# Changes to an antibody Fv against a bacterio-opsin linked product

Target, a bacterio-opsin linked product from the Bacteroidota/Chlorobiota group: MVTVREHIDLSPPVDRVFDFMDAPAHQAWITPSLSDSTLLERLPNGGSRAHYVYRILGLSFSGEVRATDYVPNERIVWSMTGDLQGTLRWYFEPIDGGCHFTYAATYQVPGPTLLHPLARPLIRRYNEREVQSLLHNLEAQVTS

Starting Fv: VH: DVQLQESGPSLVKPSQTLSLTCSVTGDSIRNNKLSWIRKFPGNRLEYMGYVNRDGNTYYNPSLKSRISITRDTSKNQYYLDLNSVTTEDTATYYCANLPIQYWGQGTLVTVSA VL: DIVLTQSPATLSVTPGNSVSLSCRASQSIDDVAHWYQQKSHESPRLLIKFASTLLSGIPSRFSGSGSGTDFTLSINSVETEDFGMYFCQQTYAKTLTFGGGTKLEIK

Folding the sequences together gives this model.
Amino acid sequence: MVTVREHIDLSPPVDRVFDFMDAPAHQAWITPSLSDSTLLERLPNGGSRAHYVYRILGLSFSGEVRATDYVPNERIVWSMTGDLQGTLRWYFEPIDGGCHFTYAATYQVPGPTLLHPLARPLIRRYNEREVQSLLHNLEAQVTS
Amino acid sequence: DVQLQESGPSLVKPSQTLSLTCSVTGDSIRNNKLSWIRKFPGNRLEYMGYVNRDGNTYYNPSLKSRISITRDTSKNQYYLDLNSVTTEDTATYYCANLPIQYWGQGTLVTVSA
Amino acid sequence: DIVLTQSPATLSVTPGNSVSLSCRASQSIDDVAHWYQQKSHESPRLLIKFASTLLSGIPSRFSGSGSGTDFTLSINSVETEDFGMYFCQQTYAKTLTFGGGTKLEIK
Repeated sequence: MVTVREHIDLSPPVDRVFDFMDAPAHQAWITPSLSDSTLLERLPNGGSRAHYVYRILGLSFSGEVRATDYVPNERIVWSMTGDLQGTLRWYFEPIDGGCHFTYAATYQVPGPTLLHPLARPLIRRYNEREVQSLLHNLEAQVTS
Repeated sequence: DVQLQESGPSLVKPSQTLSLTCSVTGDSIRNNKLSWIRKFPGNRLEYMGYVNRDGNTYYNPSLKSRISITRDTSKNQYYLDLNSVTTEDTATYYCANLPIQYWGQGTLVTVSA
Repeated sequence: DIVLTQSPATLSVTPGNSVSLSCRASQSIDDVAHWYQQKSHESPRLLIKFASTLLSGIPSRFSGSGSGTDFTLSINSVETEDFGMYFCQQTYAKTLTFGGGTKLEIK
């Protein structure tokens, strides 16, 4: 398991940030390696099931994300399946002057990769940079 | 702020390759998809494709094997090559920085014998 | 490809009056529709992103609404600098598409 946790303070209120993040189609424009993000259906809990395609180091990874825990203006927890497997957790907290947004992710690393002593740190650093870029792109989108 | 400026020839002969450069200045979001869009006579806009910061590309299927979009990170420049042009490729060509959607001024390219 | 149909093609208005411009998508695009203004010999200027989010520096008389397939750009009390072309754009699909445009002109 490889984990990443990043956060950012944003000037718009929680409901604006939540509404932006709650749309799968927005994700391809803020997530550097994500080439496709398409809504498949709205779930009974109010969240989404969506198709993803990531392009990482010239390789394509596709599958689905499903909102397994969905609380409007508070959190979305995504189960990631397919070529990539893991859990994405987004938290939205009101603060004086805006919203504190947290992006936390846990990824399952394939068994052969676990045998390499440097694989976990490299995968973690790649994902950290990806999420940091996502947060900066999110800020640009919601504050302009 | 981000600024984009297209440059290249204003006249290209049929069957040749149209080559344009987009120069980007300012603190750009490095993860954006730098795109080419063209506007035909009659105000129809067509999305041509993008290249992102990692060099991954997407091309409109209508342009398929004729289009190439590349970048030079050391010069902060982006390039459009459109092969085997015809008079129907006459258009104003824009580069744009998505998702922030800053646009260049546009450059008119006429394809004529 | 997702077709965006704008109507009307031309809209004549007396300054001071309010107008609404329509953009209809051939399939649902959620809120991933954007509105541009383009005046003669200028590049497109983004006014509204994601259906309803007004960009910084755009006058508050501009507003956007809609989701799914039907989107509206409204201009409350049109001013003389507002005349020109207006385009909607979708970035829901990988192949981005634009509407055919609405020309806003003085009546």

The starting site centred on the target helix carrying Ala25, His26, Ala28 and Trp29. It extended to loop residue Pro32, strand residue Asp36, and Ser133, Gln141 and Ser144 near the C-terminus.

Binder residues carry H: or L: for the heavy or light chain, numbered sequentially along each, and target residues have no prefix. The template is the best design so far. Structures and outcomes alike came from computation, and no affinity was measured.

## H: leucine 98 to phenylalanine and H: proline 99 to phenylalanine

The predicted binding outlook for this pair was negative. In CDR-H3, H:Pro99 had rested against Trp29 and Gln141, while H:Leu98 grazed Trp29. The candidate could not be placed reliably on the target. Two adjacent rings may have crowded the loop.

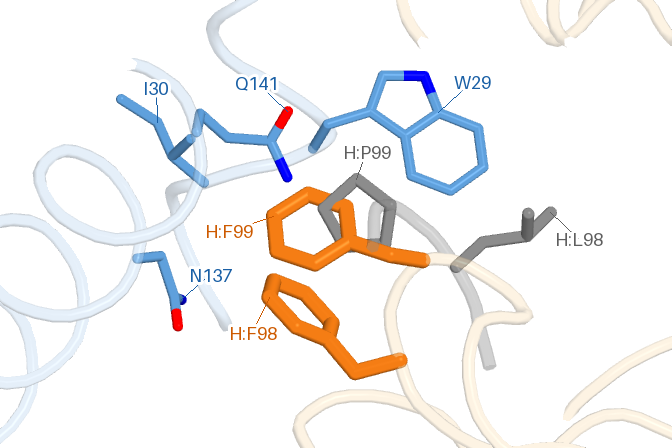
H:Pro99 and H:Leu98 to Phe near Trp29 and Gln141, with old side chains gray, new ones orange and target residues blue. The close-ups each come from a single predicted structure, whose polar contacts are dashed; only those that persist from model to model count as bonds in the text.

## H: lysine 33 to tryptophan and L: lysine 49 to serine

These changes were predicted to hurt binding. H:Lys33 in CDR-H1 had hydrogen-bonded to the Ala28 backbone, and framework residue L:Lys49 to Ser144 and the Gln141 backbone. No dependable complex emerged, perhaps because neither replacement offered lysine's long, flexible reach to an oxygen.

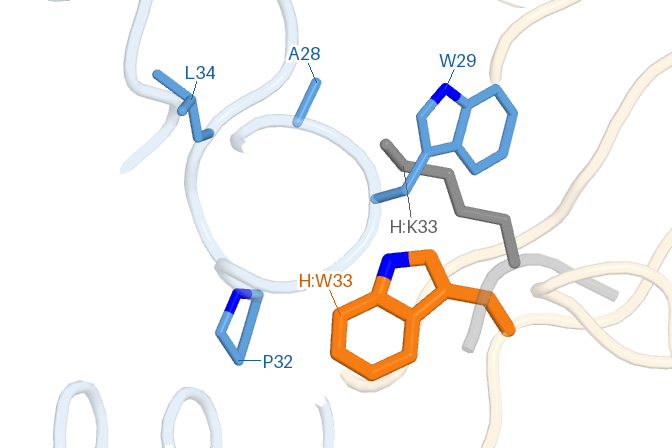
H:Lys33 to Trp beside Ala28, Trp29 and Pro32.

## L: aspartate 31 to histidine and L: serine 56 to threonine

The pair left the modelled hold on the target looser than the template's. L:Asp31 in CDR-L1 had hydrogen-bonded to His26, whereas L:Ser56 in CDR-L2 only brushed Ser144. The binding mode became uncertain. Losing a carboxylate partner for His26 seemed the likelier cause.

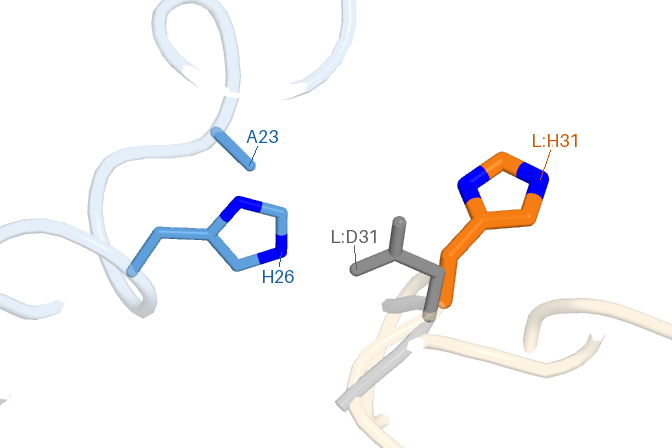
L:Asp31 to His near Ala23 and His26.

## H: asparagine 31 to aspartate, H: tyrosine 50 to histidine, L: tyrosine 92 to phenylalanine and L: leucine 96 to glutamine

This variant was expected to lose affinity. H:Asn31 in CDR-H1 had hydrogen-bonded to Ser133, and H:Tyr50 in CDR-H2 had skimmed Ser35. In CDR-L3, L:Tyr92 had leaned on Ala25, and L:Leu96 had no consistent partner. With no trustworthy new structure, the contacts could not single out a cause, and the starting design remained the template.

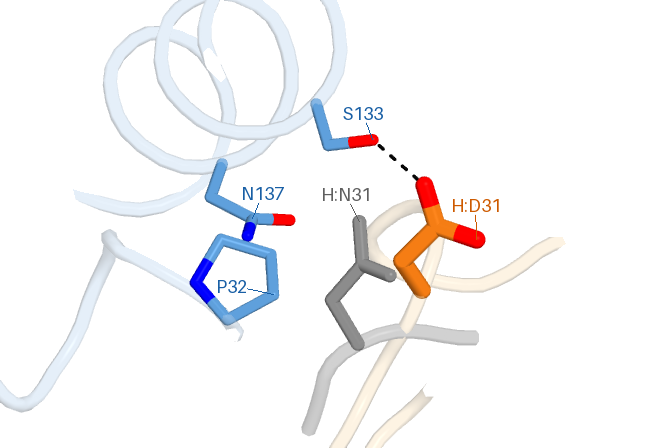
H:Asn31 to Asp near Pro32, Ser133 and Asn137.

## H: arginine 53 to tyrosine and H: proline 99 to phenylalanine

The computed outlook was strongly positive, and this candidate became the template. In CDR-H2, H:Arg53 had lain against Pro32. The tyrosine instead packed against Arg129 and hydrogen-bonded to the Glu130 backbone. H:Phe99 kept proline's Trp29 contact and traded Gln141 for Ile30, Asn137 and Ala140, a largely nonpolar patch suited to a ring.

The credit could not be divided. However, H:Phe99 was evidently acceptable here, which cast suspicion on H:Phe98 in the first candidate.

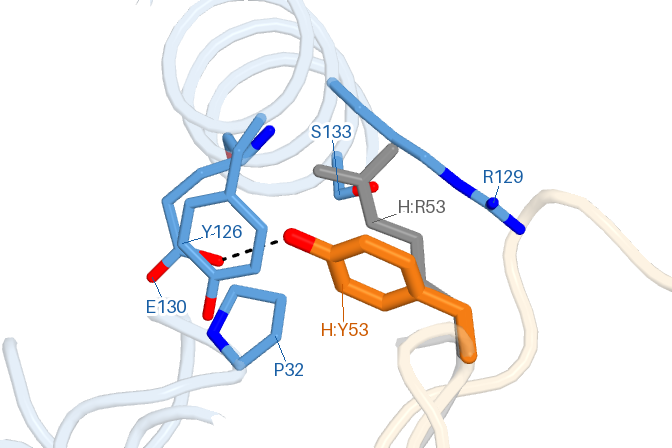
H:Arg53 to Tyr among Pro32, Tyr126, Arg129 and Glu130.

## H: arginine 30 to serine

This change was predicted to help binding and was carried forward. In CDR-H1, the arginine had touched His136 and formed a salt bridge with Glu139. Serine kept only the His136 contact, so the contacts did not explain the gain. Possibly the smaller side chain let the loop settle more easily.

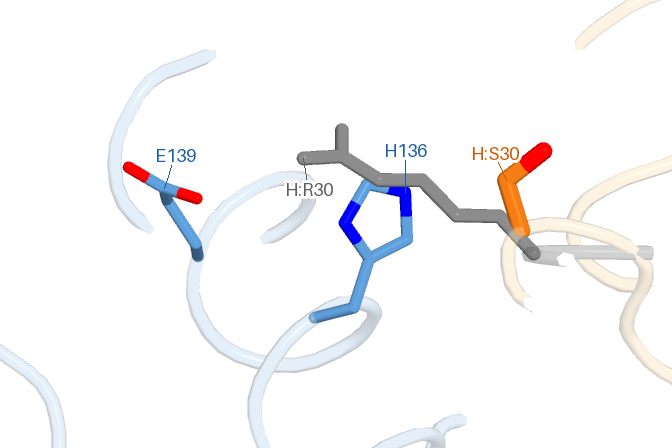
H:Arg30 to Ser beside His136 and Glu139.

## H: phenylalanine 99 to methionine and L: histidine 34 to arginine

These changes left the predicted hold much looser. H:Phe99 and the CDR-L1 residue L:His34 had both pressed against Trp29, and the candidate had no well-defined placement. Replacing two rings with flexible chains, one of them charged, may have spoiled the fit around the indole.

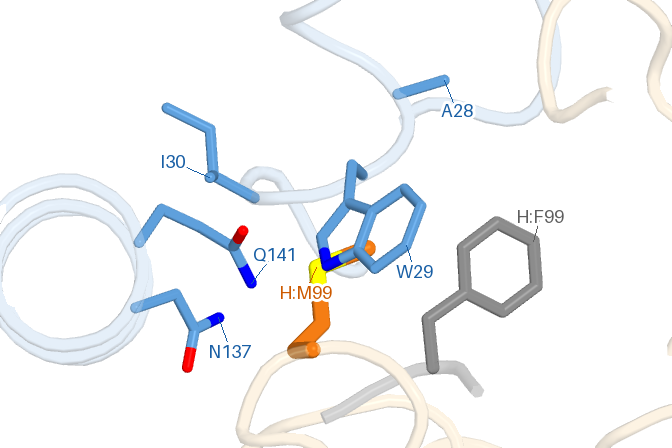
H:Phe99 to Met near Trp29, Ile30 and Asn137.

## H: asparagine 32 to serine and H: leucine 98 to phenylalanine

The variant was expected to lose much of the template's affinity. H:Asn32 in CDR-H1 had hydrogen-bonded to the Trp29 backbone and touched Asn137. H:Leu98 had bonded to Trp29 through its own backbone. No reliable complex was obtained. Serine may have been too short, or the ring may have displaced the CDR-H3 backbone.

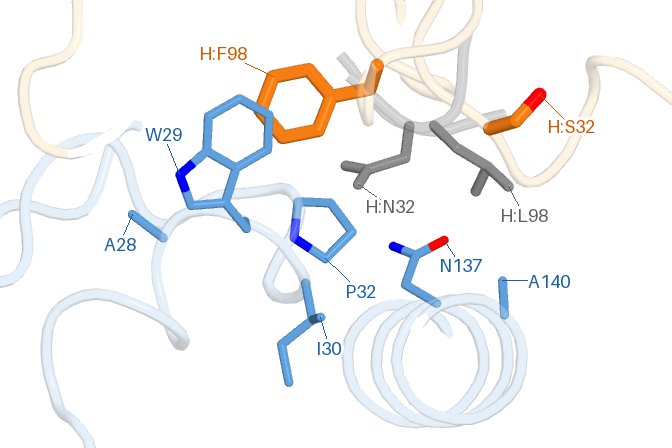
H:Leu98 to Phe and H:Asn32 to Ser around Trp29, Pro32 and Asn137.

## H: lysine 33 to asparagine and H: leucine 98 to tyrosine

The predicted outlook was strongly negative. In this template, H:Lys33 had reached the backbones of Ala28, Thr31 and Leu34 and lain against Pro32. Shorter, neutral asparagine probably could not serve that cluster of carbonyls, and another ring had replaced H:Leu98 beside Trp29. The candidate's placement was too uncertain to separate these explanations.

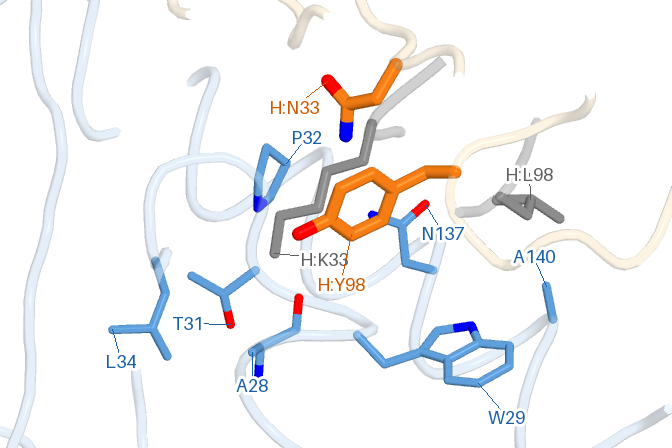
H:Lys33 to Asn and H:Leu98 to Tyr near Ala28, Trp29, Thr31 and Leu34.

## H: lysine 33 to arginine, H: tyrosine 58 to glutamate, L: aspartate 30 to glutamate and L: alanine 93 to asparagine

Together these changes helped predicted binding, and all four entered the template. H:Arg33 kept a long, positive donor at the target loop, bonding to the Pro32 and Leu34 backbones. In CDR-H2, H:Tyr58 had lacked a steady partner, but glutamate formed a salt bridge with strand residue Arg55.

L:Glu30 in CDR-L1 grazed Leu39 as well as Ala25, L:Asn93 in CDR-L3 stayed unengaged, and L:Lys94 lost contact with Ser35. The new charge pair was a plausible contributor, though it was not tested alone.

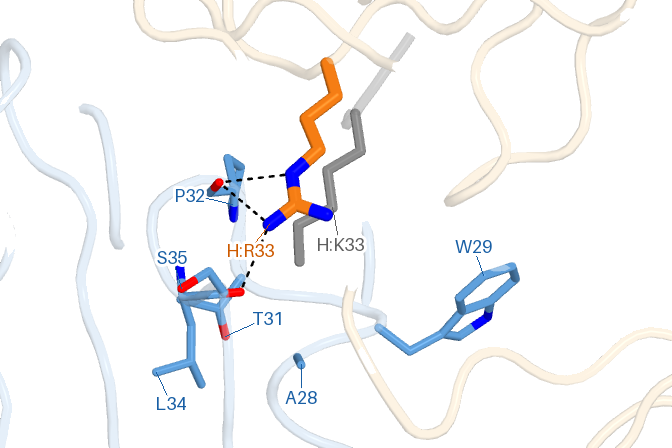
H:Lys33 to Arg beside Ala28, Thr31, Pro32 and Leu34.

## H: arginine 33 to aspartate and L: threonine 91 to glycine

The pair made the modelled hold far looser, with no credible arrangement of the complex. Aspartate could not donate arginine's hydrogen bonds to Pro32 and Leu34, and likely repelled their carbonyls. Glycine also removed the CDR-L3 side chain that had supported Trp29.

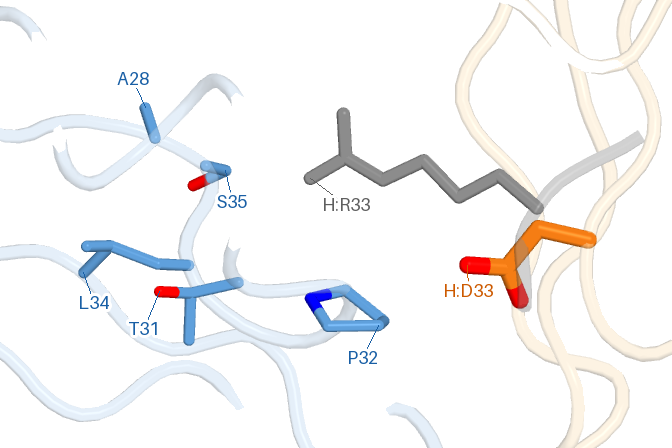
H:Arg33 to Asp near Pro32 and Leu34.

## H: asparagine 31 to aspartate, H: arginine 33 to lysine, H: tyrosine 53 to arginine and L: leucine 55 to valine

This variant was expected to keep roughly the template's affinity, and it was not adopted. H:Asp31, like the asparagine, made only glancing contacts. H:Lys33 bonded to the Ala28 and Leu34 backbones, suggesting that either long base could serve.

H:Arg53 exchanged tyrosine's packing and hydrogen bond for a salt bridge with Glu130, but brought its positive charge close to Arg129. In CDR-L2, L:Val55 touched Ser144 more lightly than leucine had, and H:Asn52 lost its bond to the Pro32 backbone. Gains and losses may have cancelled.

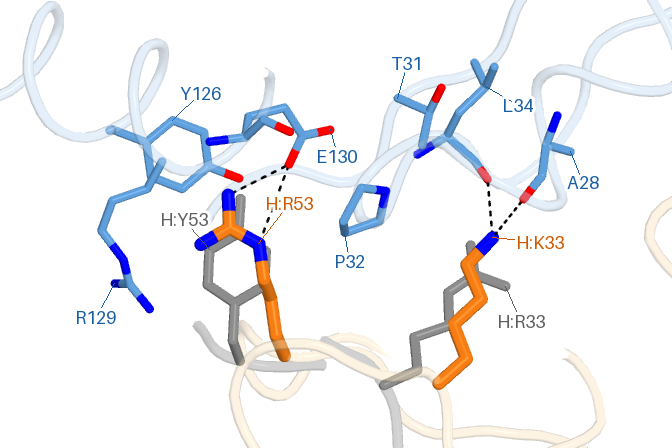
H:Tyr53 to Arg and H:Arg33 to Lys near Pro32, Leu34, Arg129 and Glu130.

## H: asparagine 56 to aspartate and L: leucine 55 to phenylalanine

The computed outlook was positive, and both changes were kept. In CDR-H2, H:Asn56 had packed against and hydrogen-bonded to Arg55. Similarly sized aspartate retained the packing, formed a salt bridge and bonded to the Gly58 backbone. L:Phe55 rested on Ser144 as leucine had.

Elsewhere, H:Arg33 gained packing against Pro32, H:Tyr53 bonded to the Glu130 backbone and L:Lys94 regained Ser35, while L:Lys49 stopped packing against Gln141. A second acid at Arg55 offered a likely, though unisolated, explanation.

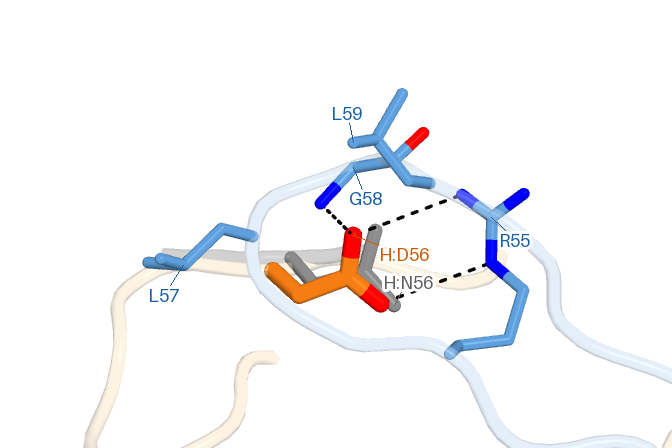
H:Asn56 to Asp beside Arg55, Leu57 and Gly58.

## H: isoleucine 100 to glycine and L: phenylalanine 55 to leucine

These changes were predicted to hurt binding badly, and the complex could no longer be modelled with confidence. H:Ile100 in CDR-H3 had covered Ala140, and L:Phe55 had touched Ser144. Because earlier templates accommodated L:Leu55, glycine was the stronger suspect: it removed a nonpolar contact and may have made the loop too flexible.

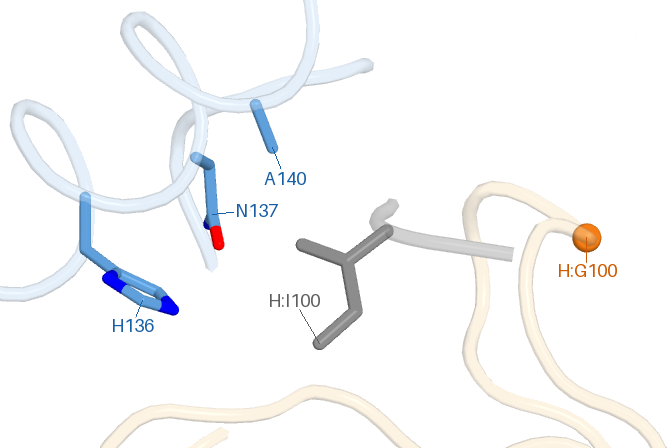
H:Ile100 to Gly near His136, Asn137 and Ala140.

## The resulting design

The best design was the candidate that introduced H:Asp56 and L:Phe55. It also carried H:Ser30, H:Arg33, H:Tyr53, H:Glu58, H:Phe99, L:Glu30 and L:Asn93. Its interface was modelled confidently, and its predicted binding was far better than the starting design's.

Final Fv: VH: DVQLQESGPSLVKPSQTLSLTCSVTGDSISNNRLSWIRKFPGNRLEYMGYVNYDGDTEYNPSLKSRISITRDTSKNQYYLDLNSVTTEDTATYYCANLFIQYWGQGTLVTVSA VL: DIVLTQSPATLSVTPGNSVSLSCRASQSIEDVAHWYQQKSHESPRLLIKFASTLFSGIPSRFSGSGSGTDFTLSINSVETEDFGMYFCQQTYNKTLTFGGGTKLEIK

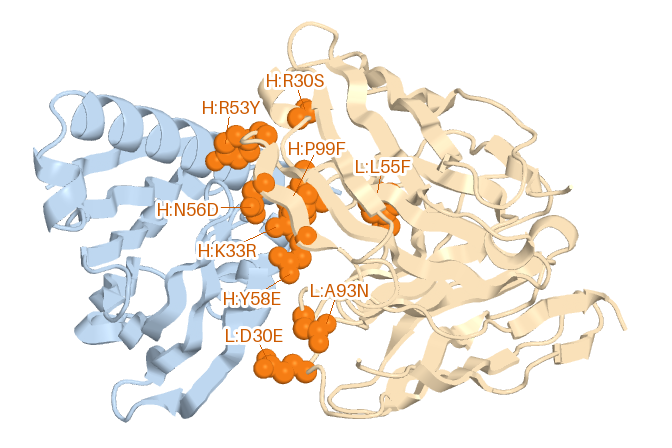
The final complex, with the target pale blue, the binder pale orange and side chains that differ from the start as orange spheres.

## What the predictions favored

The predictions favored close packing around Trp29, supplied by H:Leu98, H:Phe99, L:Phe50 and L:Thr91, with nonpolar H:Ile100 over Ala140. The backbone around Pro32 suited a long, positive donor at H:33, either arginine or lysine. Arg55 suited the acids H:Asp56 and H:Glu58.

H:Tyr53 fitted against Tyr126, Arg129 and Glu130, although arginine was tolerated in one combination. Serine was preferred to arginine at H:30. At the edges, every template retained L:Asp31 for His26 and L:Lys49 for Gln141 and Ser144.

The predictions disfavored candidates with a ring at H:98, with tryptophan, asparagine or aspartate at H:33, or with glycine at H:100 or L:91. Each of these came with another change, so the individual warnings remained inferences.